The target was the anti-sigma F factor antagonist from a Clostridiaceae bacterium.

Target sequence: MNLQVKFSNKGNILIVRLIGELDHHASDYVRRKIDGEMIKPTTKNIIFDLSNLSFMDSSGIGIIMGRYRAISRINGQIAVACSNAQILKLLEMSGISKVIQIFSDADKAVKSMLGVTKK

Starting nanobody, numbered sequentially along the chain: QVQLQESGGGLVQAGGSLTLSCAVSGLTFSSYDFGWFRQAPGKEREFVAAIFWLINFTYYTDSVKGRFTISRDNAKNTVFLQMNSLKPEDTAVYYCAASEDINDLELNGRSAVDYWGQGTQVTVSS

The predicted pose of the binder on its target:
Amino acid sequence: MNLQVKFSNKGNILIVRLIGELDHHASDYVRRKIDGEMIKPTTKNIIFDLSNLSFMDSSGIGIIMGRYRAISRINGQIAVACSNAQILKLLEMSGISKVIQIFSDADKAVKSMLGVTKK
Amino acid sequence: QVQLQESGGGLVQAGGSLTLSCAVSGLTFSSYDFGWFRQAPGKEREFVAAIFWLINFTYYTDSVKGRFTISRDNAKNTVFLQMNSLKPEDTAVYYCAASEDINDLELNGRSAVDYWGQGTQVTVSS
């Protein structure tokens, strides 16, 4: 398995860092890890940090959208951090970029969720 | 009570086309993902196609890509499967499926299907 999932928190924001290759072989593992972390009562918002992914296929779209559905039910916010051009193409082609804001890095996404943005 | 009612199956010659419909009631249609599965005699039920609730994103098993198109009409609470260029290998009972988690599925993968339809027979003769 060429994928690691790491978690960090900024207040009520869960940051999910995916490292390596996210494909259908890893999808069950990733879903279980994220869902286990999301059920914690402190989690209200989620950021998918894809900055360390070298590859993502359509199974990654399903993982993001499933968690989007879950976070939306509790009126939370969701964002994606990504700068890899190939993965950005997949996010755009899937239509994710029309419903989820994409930032160049996780720090920018955090600032946006906290309302600390420049004029 | 949730109901998924398939229709549009039948006998068709190879190279022909069919449109399957799945009328859905008893759930909030716009908040569910939908898919089509099929089961040939003596084989396990297999994934065919899925469509997500929010984004215009669809998945297909490799053997139907370019030939089948899944769509949904939220105003009519109906899911469709347009099947073109049909082959004898497409012969199966086709099942409509609904899930709040189907968007977590891999192509050809397992799913946490919440509701199944009764199935409609598609027979493709050579």

All structures and binding outcomes here were computed predictions, and none was measured.

The first candidate changed the binder's D to E at position 33 and N to L at position 56. D33 had formed a salt bridge with target R69, while N56 grazed target S94. The candidate was predicted to bind more loosely than the starting sequence, which remained the parent. No reliable pose emerged. The longer glutamate may have misaligned the salt bridge, but neither substitution was tested alone.

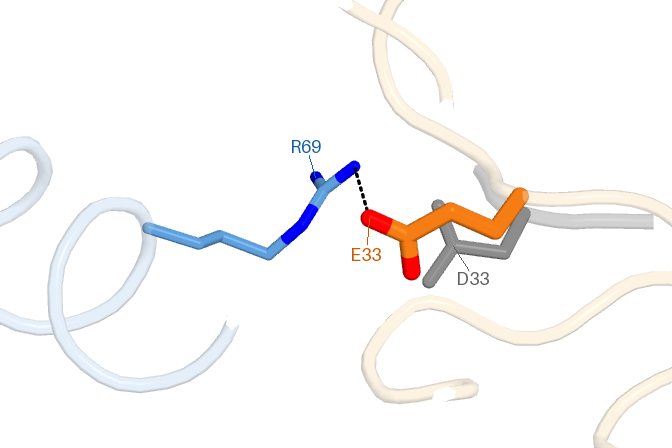
D to E at position 33 beside target R69, with the old side chain gray, the new one orange and the target blue. Only one of the repeated predictions is pictured each time, with dashes for its possible hydrogen bonds; the text counts only contacts that most of the models share.

Next came S to Q at position 31, where the serine had only brushed target R69. This was expected to leave binding about the same, and the parent sequence stayed. Glutamine made equally marginal contact, suggesting a peripheral position.

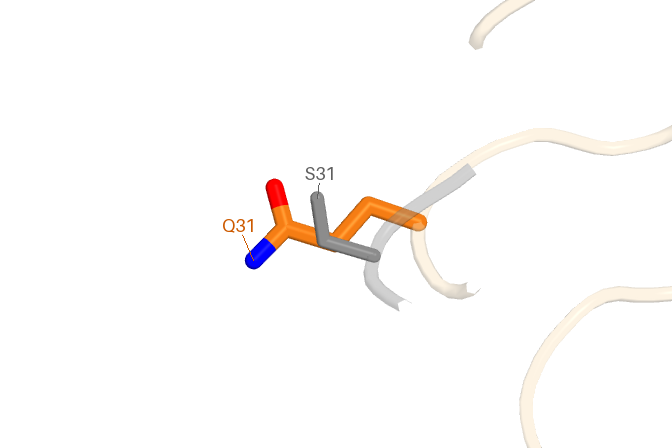
S to Q at position 31, with no target residue close enough to draw.

L to R at position 107 and G to R at position 109 altered two CDR3 residues lacking steady target contact. The pair helped predicted binding and entered the parent sequence. Binder R107 lay near the like-charged target R31, and R109 found no steady partner, so the contacts did not explain the gain.

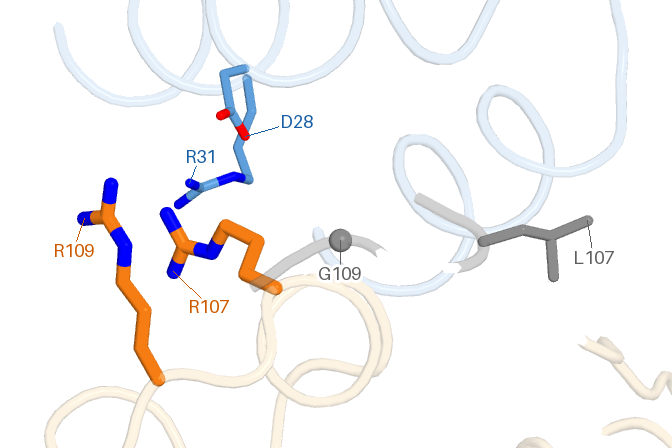
L to R at position 107 and G to R at position 109 near target D28 and R31, with the old binder laid onto the new pose.

W to Q at position 53 was combined with I to T at position 102. W53, in CDR2, had rested against target M65, Y68 and R69, while I102 skimmed target G62. The model estimated greatly diminished binding, and the pair was dropped. No dependable pose formed, possibly because glutamine could not replace the ring's broad nonpolar surface, though T102 may have contributed.

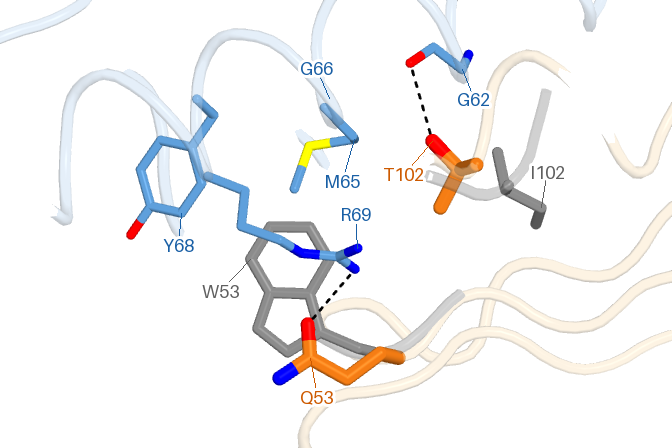
W to Q at position 53 and I to T at position 102, with target G62, M65, Y68 and R69.

The next candidate carried F to D at position 52, E to D at position 100 and E to F at position 106. F52 had covered target I61, G62 and M65. E100 had a backbone hydrogen bond to target R69 and a salt bridge with R73, while E106 had no steady contact in this parent. With these substitutions, predicted binding improved greatly, and all three were kept.

D52 touched only M65, D100 kept just the backbone bond, and F106 settled against target S59. Binder W53 gained a hydrogen bond to the M65 backbone, and binder N103 traded contact with target G62 for R31. Less bulk at 52 and a new ring at 106 may have reseated the loops, but their effects were not separated.

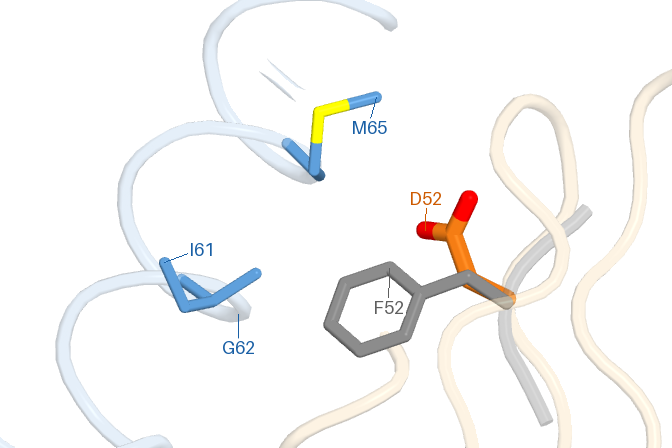
F to D at position 52, with target I61, G62 and M65.

R to L at position 107 restored the original residue. By now the arginine lay against target H24, hydrogen-bonded to its backbone and to S27, and formed a salt bridge with D28. The candidate was predicted to bind far more tightly and became the parent sequence. Leucine kept only contact with H24, but binder N103 gained hydrogen bonds to target S27 and the S59 backbone and regained G62. In this background, removing the arginine probably let N103 seat better.

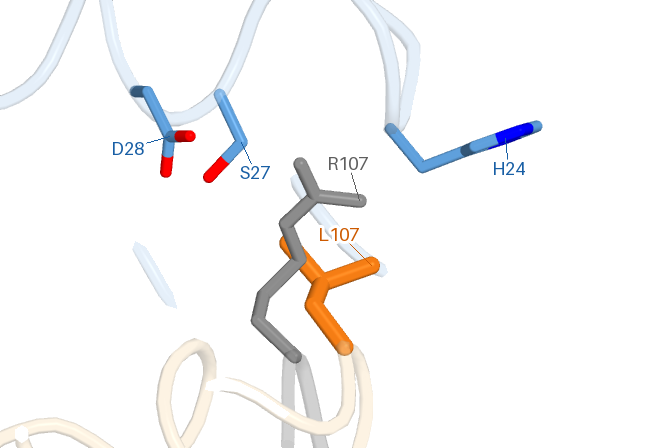
R to L at position 107, with target H24, S27 and D28.

L to F at position 54, D to P at position 101 and R to K at position 109 came together. L54 had touched target M65, Y68 and V99. D101 had formed salt bridges with target R31 and R67, and binder R109 with target D28. The set was expected to weaken binding and was not kept. F54 retained the same partners, but P101 lay against target R69 and K109 had no steady contact. The lost charge pairs were a plausible cause, although binder D104 picked up R67.

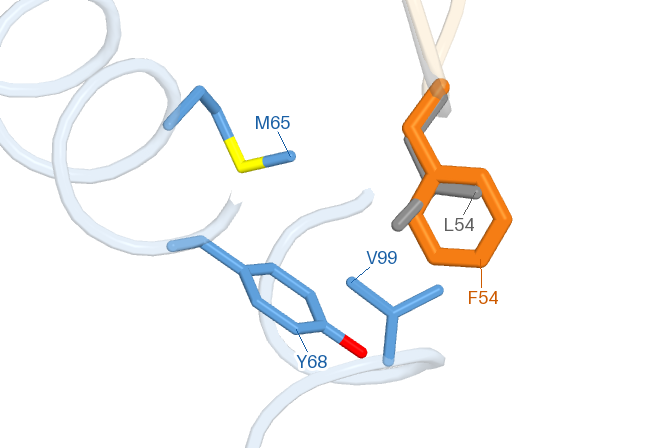
L to F at position 54, with target M65, Y68 and V99.

Another candidate combined F to D at position 57, D to V at position 101 and N to E at position 103. F57 had contacted target S58, I61 and S94, and D101 had paired with target R31 and R67. N103 had hydrogen-bonded to target S27 and the backbones of S59 and I63. The combination severely hurt computed binding and was discarded. It gave no reliable pose, perhaps because it disturbed nonpolar packing, salt bridges and hydrogen bonds at once.

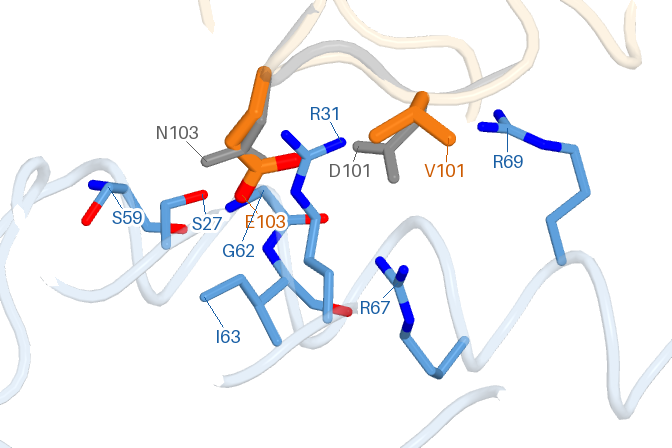
N to E at position 103 and D to V at position 101, laid onto the earlier pose near target S27, R31, S59, I63 and R67.

I to H at position 55 replaced a side chain nestled among target M65, G95, I96 and V99. The model estimated a large loss of binding, so the parent sequence stood. The candidate could not be placed with confidence. This hydrophobic patch probably suited an aliphatic side chain much better than a flat, polar ring.

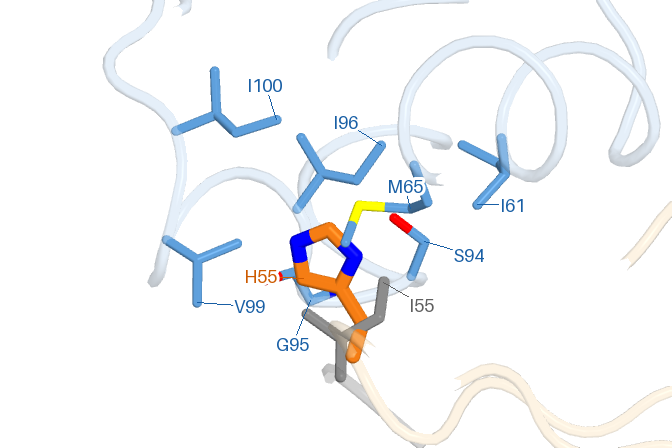
I to H at position 55, laid onto the earlier pose near target M65, G95, I96 and V99.

W to I at position 53 was paired with I to S at position 55. Both old residues had touched target M65, with W53 extending to Y68 and R69, and I55 to G95, I96 and V99. With this pair, predicted binding weakened sharply, and neither was retained. No trustworthy pose resulted, likely because the smaller side chains covered too little of the patch.

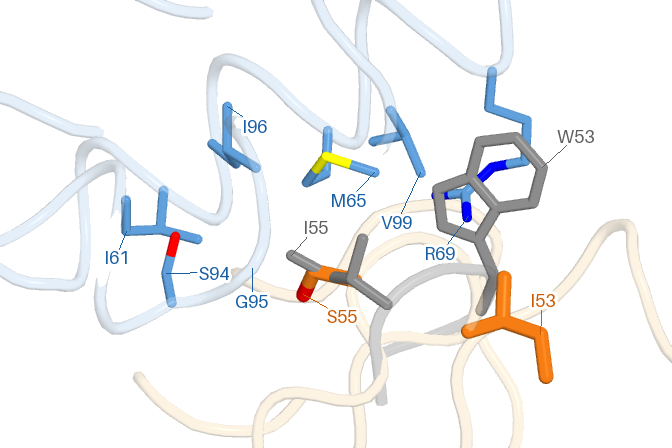
W to I at position 53 and I to S at position 55, laid onto the earlier pose near target M65, R69, I96 and V99.

W to G at position 53 and D to E at position 100 followed. Besides its packing, W53 had hydrogen-bonded to the target M65 backbone, and D100 had its backbone bond to target R69. The candidate was predicted to bind more loosely and was set aside. E100 kept its bond, while G53 scarcely reached R69, and binder L54 shifted from target V99 to R69. Loss of the ring was the likelier cause, though it was not isolated.

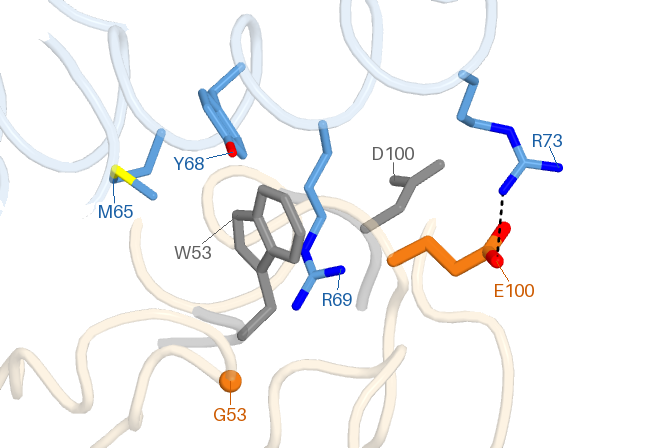
W to G at position 53 and D to E at position 100, with target M65, Y68, R69 and R73.

D to F at position 100 and D to E at position 101 changed the residues bonded to target R69 and to target R31 and R67, respectively. They were expected to leave binding much as it was, and the parent sequence stayed. F100 kept the backbone bond and leaned on target R69 and R73. E101 kept both salt bridges but approached the like-charged target D35. Preserving those bonds probably explained the tolerance.

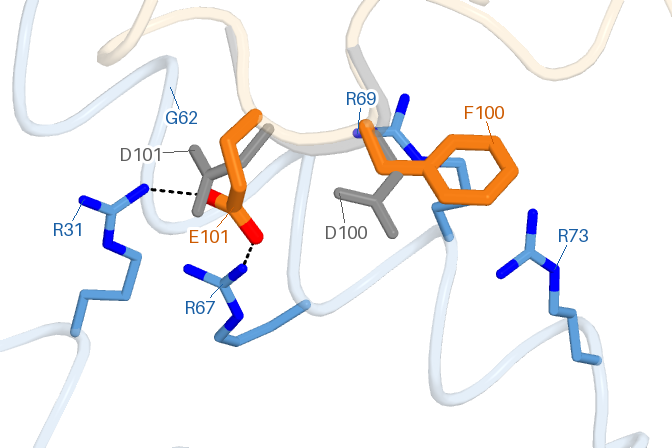
D to F at position 100 and D to E at position 101, with target R31, R67, R69 and R73.

N to D at position 103 altered the residue hydrogen-bonded to target S27 and the S59 and I63 backbones. It hurt modelled binding and was not adopted. D103 still touched target R31 and gained a salt bridge with R67, but those hydrogen bonds disappeared. The site probably favored an amide, which can donate hydrogen bonds where a charged carboxylate cannot.

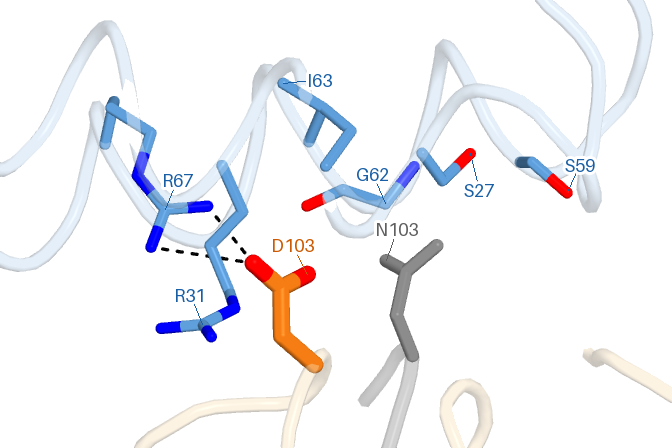
N to D at position 103, with target S27, R31, S59, I63 and R67.

L to I at position 54 came with Y to I at position 59. L54 had met target M65, Y68 and V99, while binder Y59 had hydrogen-bonded to the target S58 and G62 backbones. The model estimated much weaker binding, and the parent sequence was unchanged. I54 reached only V99, and I59 touched target S58 and S59 without hydrogen bonds. Both the altered branching and the missing hydroxyl could have mattered.

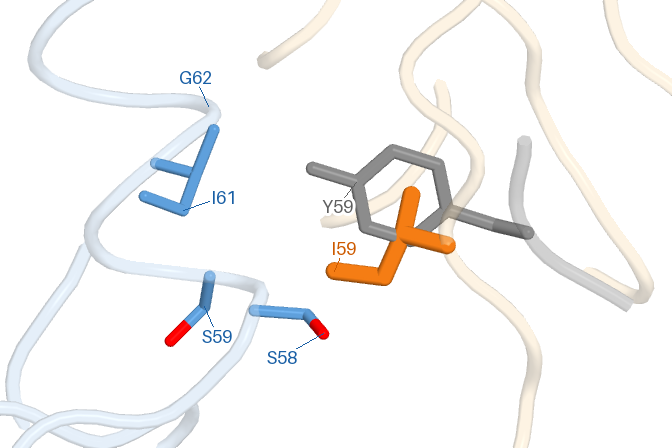
Y to I at position 59, with target S58, S59, I61 and G62.

V to I at position 113 changed a CDR3 residue with no stable target contact. With it, predicted binding held about steady, and the valine was retained. Isoleucine also found no partner, so its extra carbon presumably added nothing to the interface.

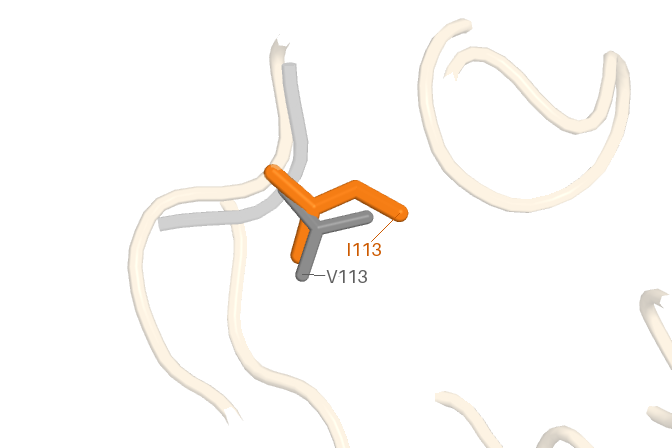
V to I at position 113, with no target residue close enough to draw.

S to E at position 99 was tried with D to E at position 100. S99 had lightly touched target R69, to which D100 made its backbone bond. The pair was expected to weaken binding greatly and was dropped. No reliable pose was found. Since earlier complexes had accommodated E100, crowding by E99 was the more plausible, though unproven, cause.

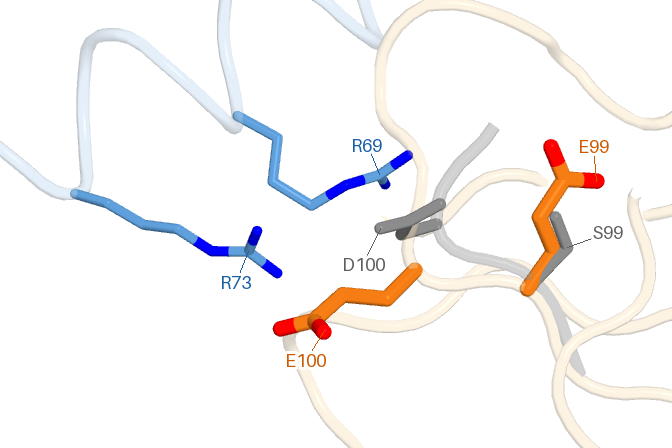
S to E at position 99 and D to E at position 100, laid onto the earlier pose near target R69 and R73.

The best design was the parent sequence obtained on restoring L107. It carried F to D at position 52, E to D at position 100, E to F at position 106 and G to R at position 109. It was predicted to bind far better than the start, with a confidently modelled interface.

Final sequence: QVQLQESGGGLVQAGGSLTLSCAVSGLTFSSYDFGWFRQAPGKEREFVAAIDWLINFTYYTDSVKGRFTISRDNAKNTVFLQMNSLKPEDTAVYYCAASDDINDLFLNRRSAVDYWGQGTQVTVSS

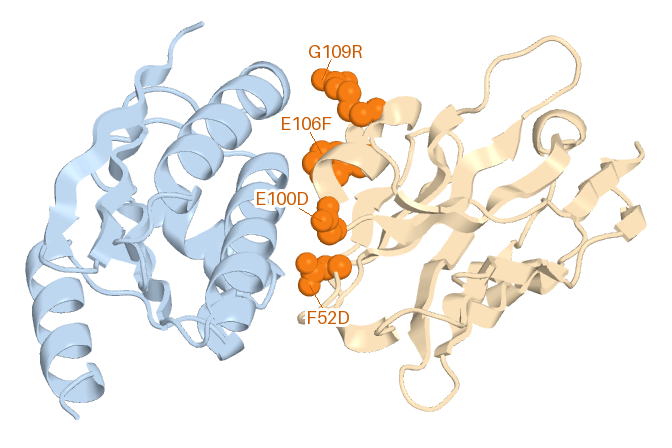
The final complex, with the target pale blue, the binder pale orange and side chains that differ from the start as orange spheres.

The predictions favored a binder that matched two kinds of surface on this largely helical site. In CDR2, aromatic W53 and F57 and aliphatic L54 and I55 covered the target's hydrophobic patch of I61, M65, Y68, I96 and V99, with the clearest evidence for I55. Binder Y59 added hydrogen bonds to the target backbone.

On the polar side, they favored a neutral amide at binder position 103, an acid at 101 facing target R31 and R67, and, in the final background, leucine over arginine at 107. Binder D33 and R109 paired with target R69 and D28, respectively. D52, D100 and F106 were supported only as a group, and position 100 kept its backbone bond with varied side chains. The predictions argued against small or polar replacements at 53, 55 and 57, against acids at 103, and against assuming that an extra salt bridge would repay lost hydrogen bonds.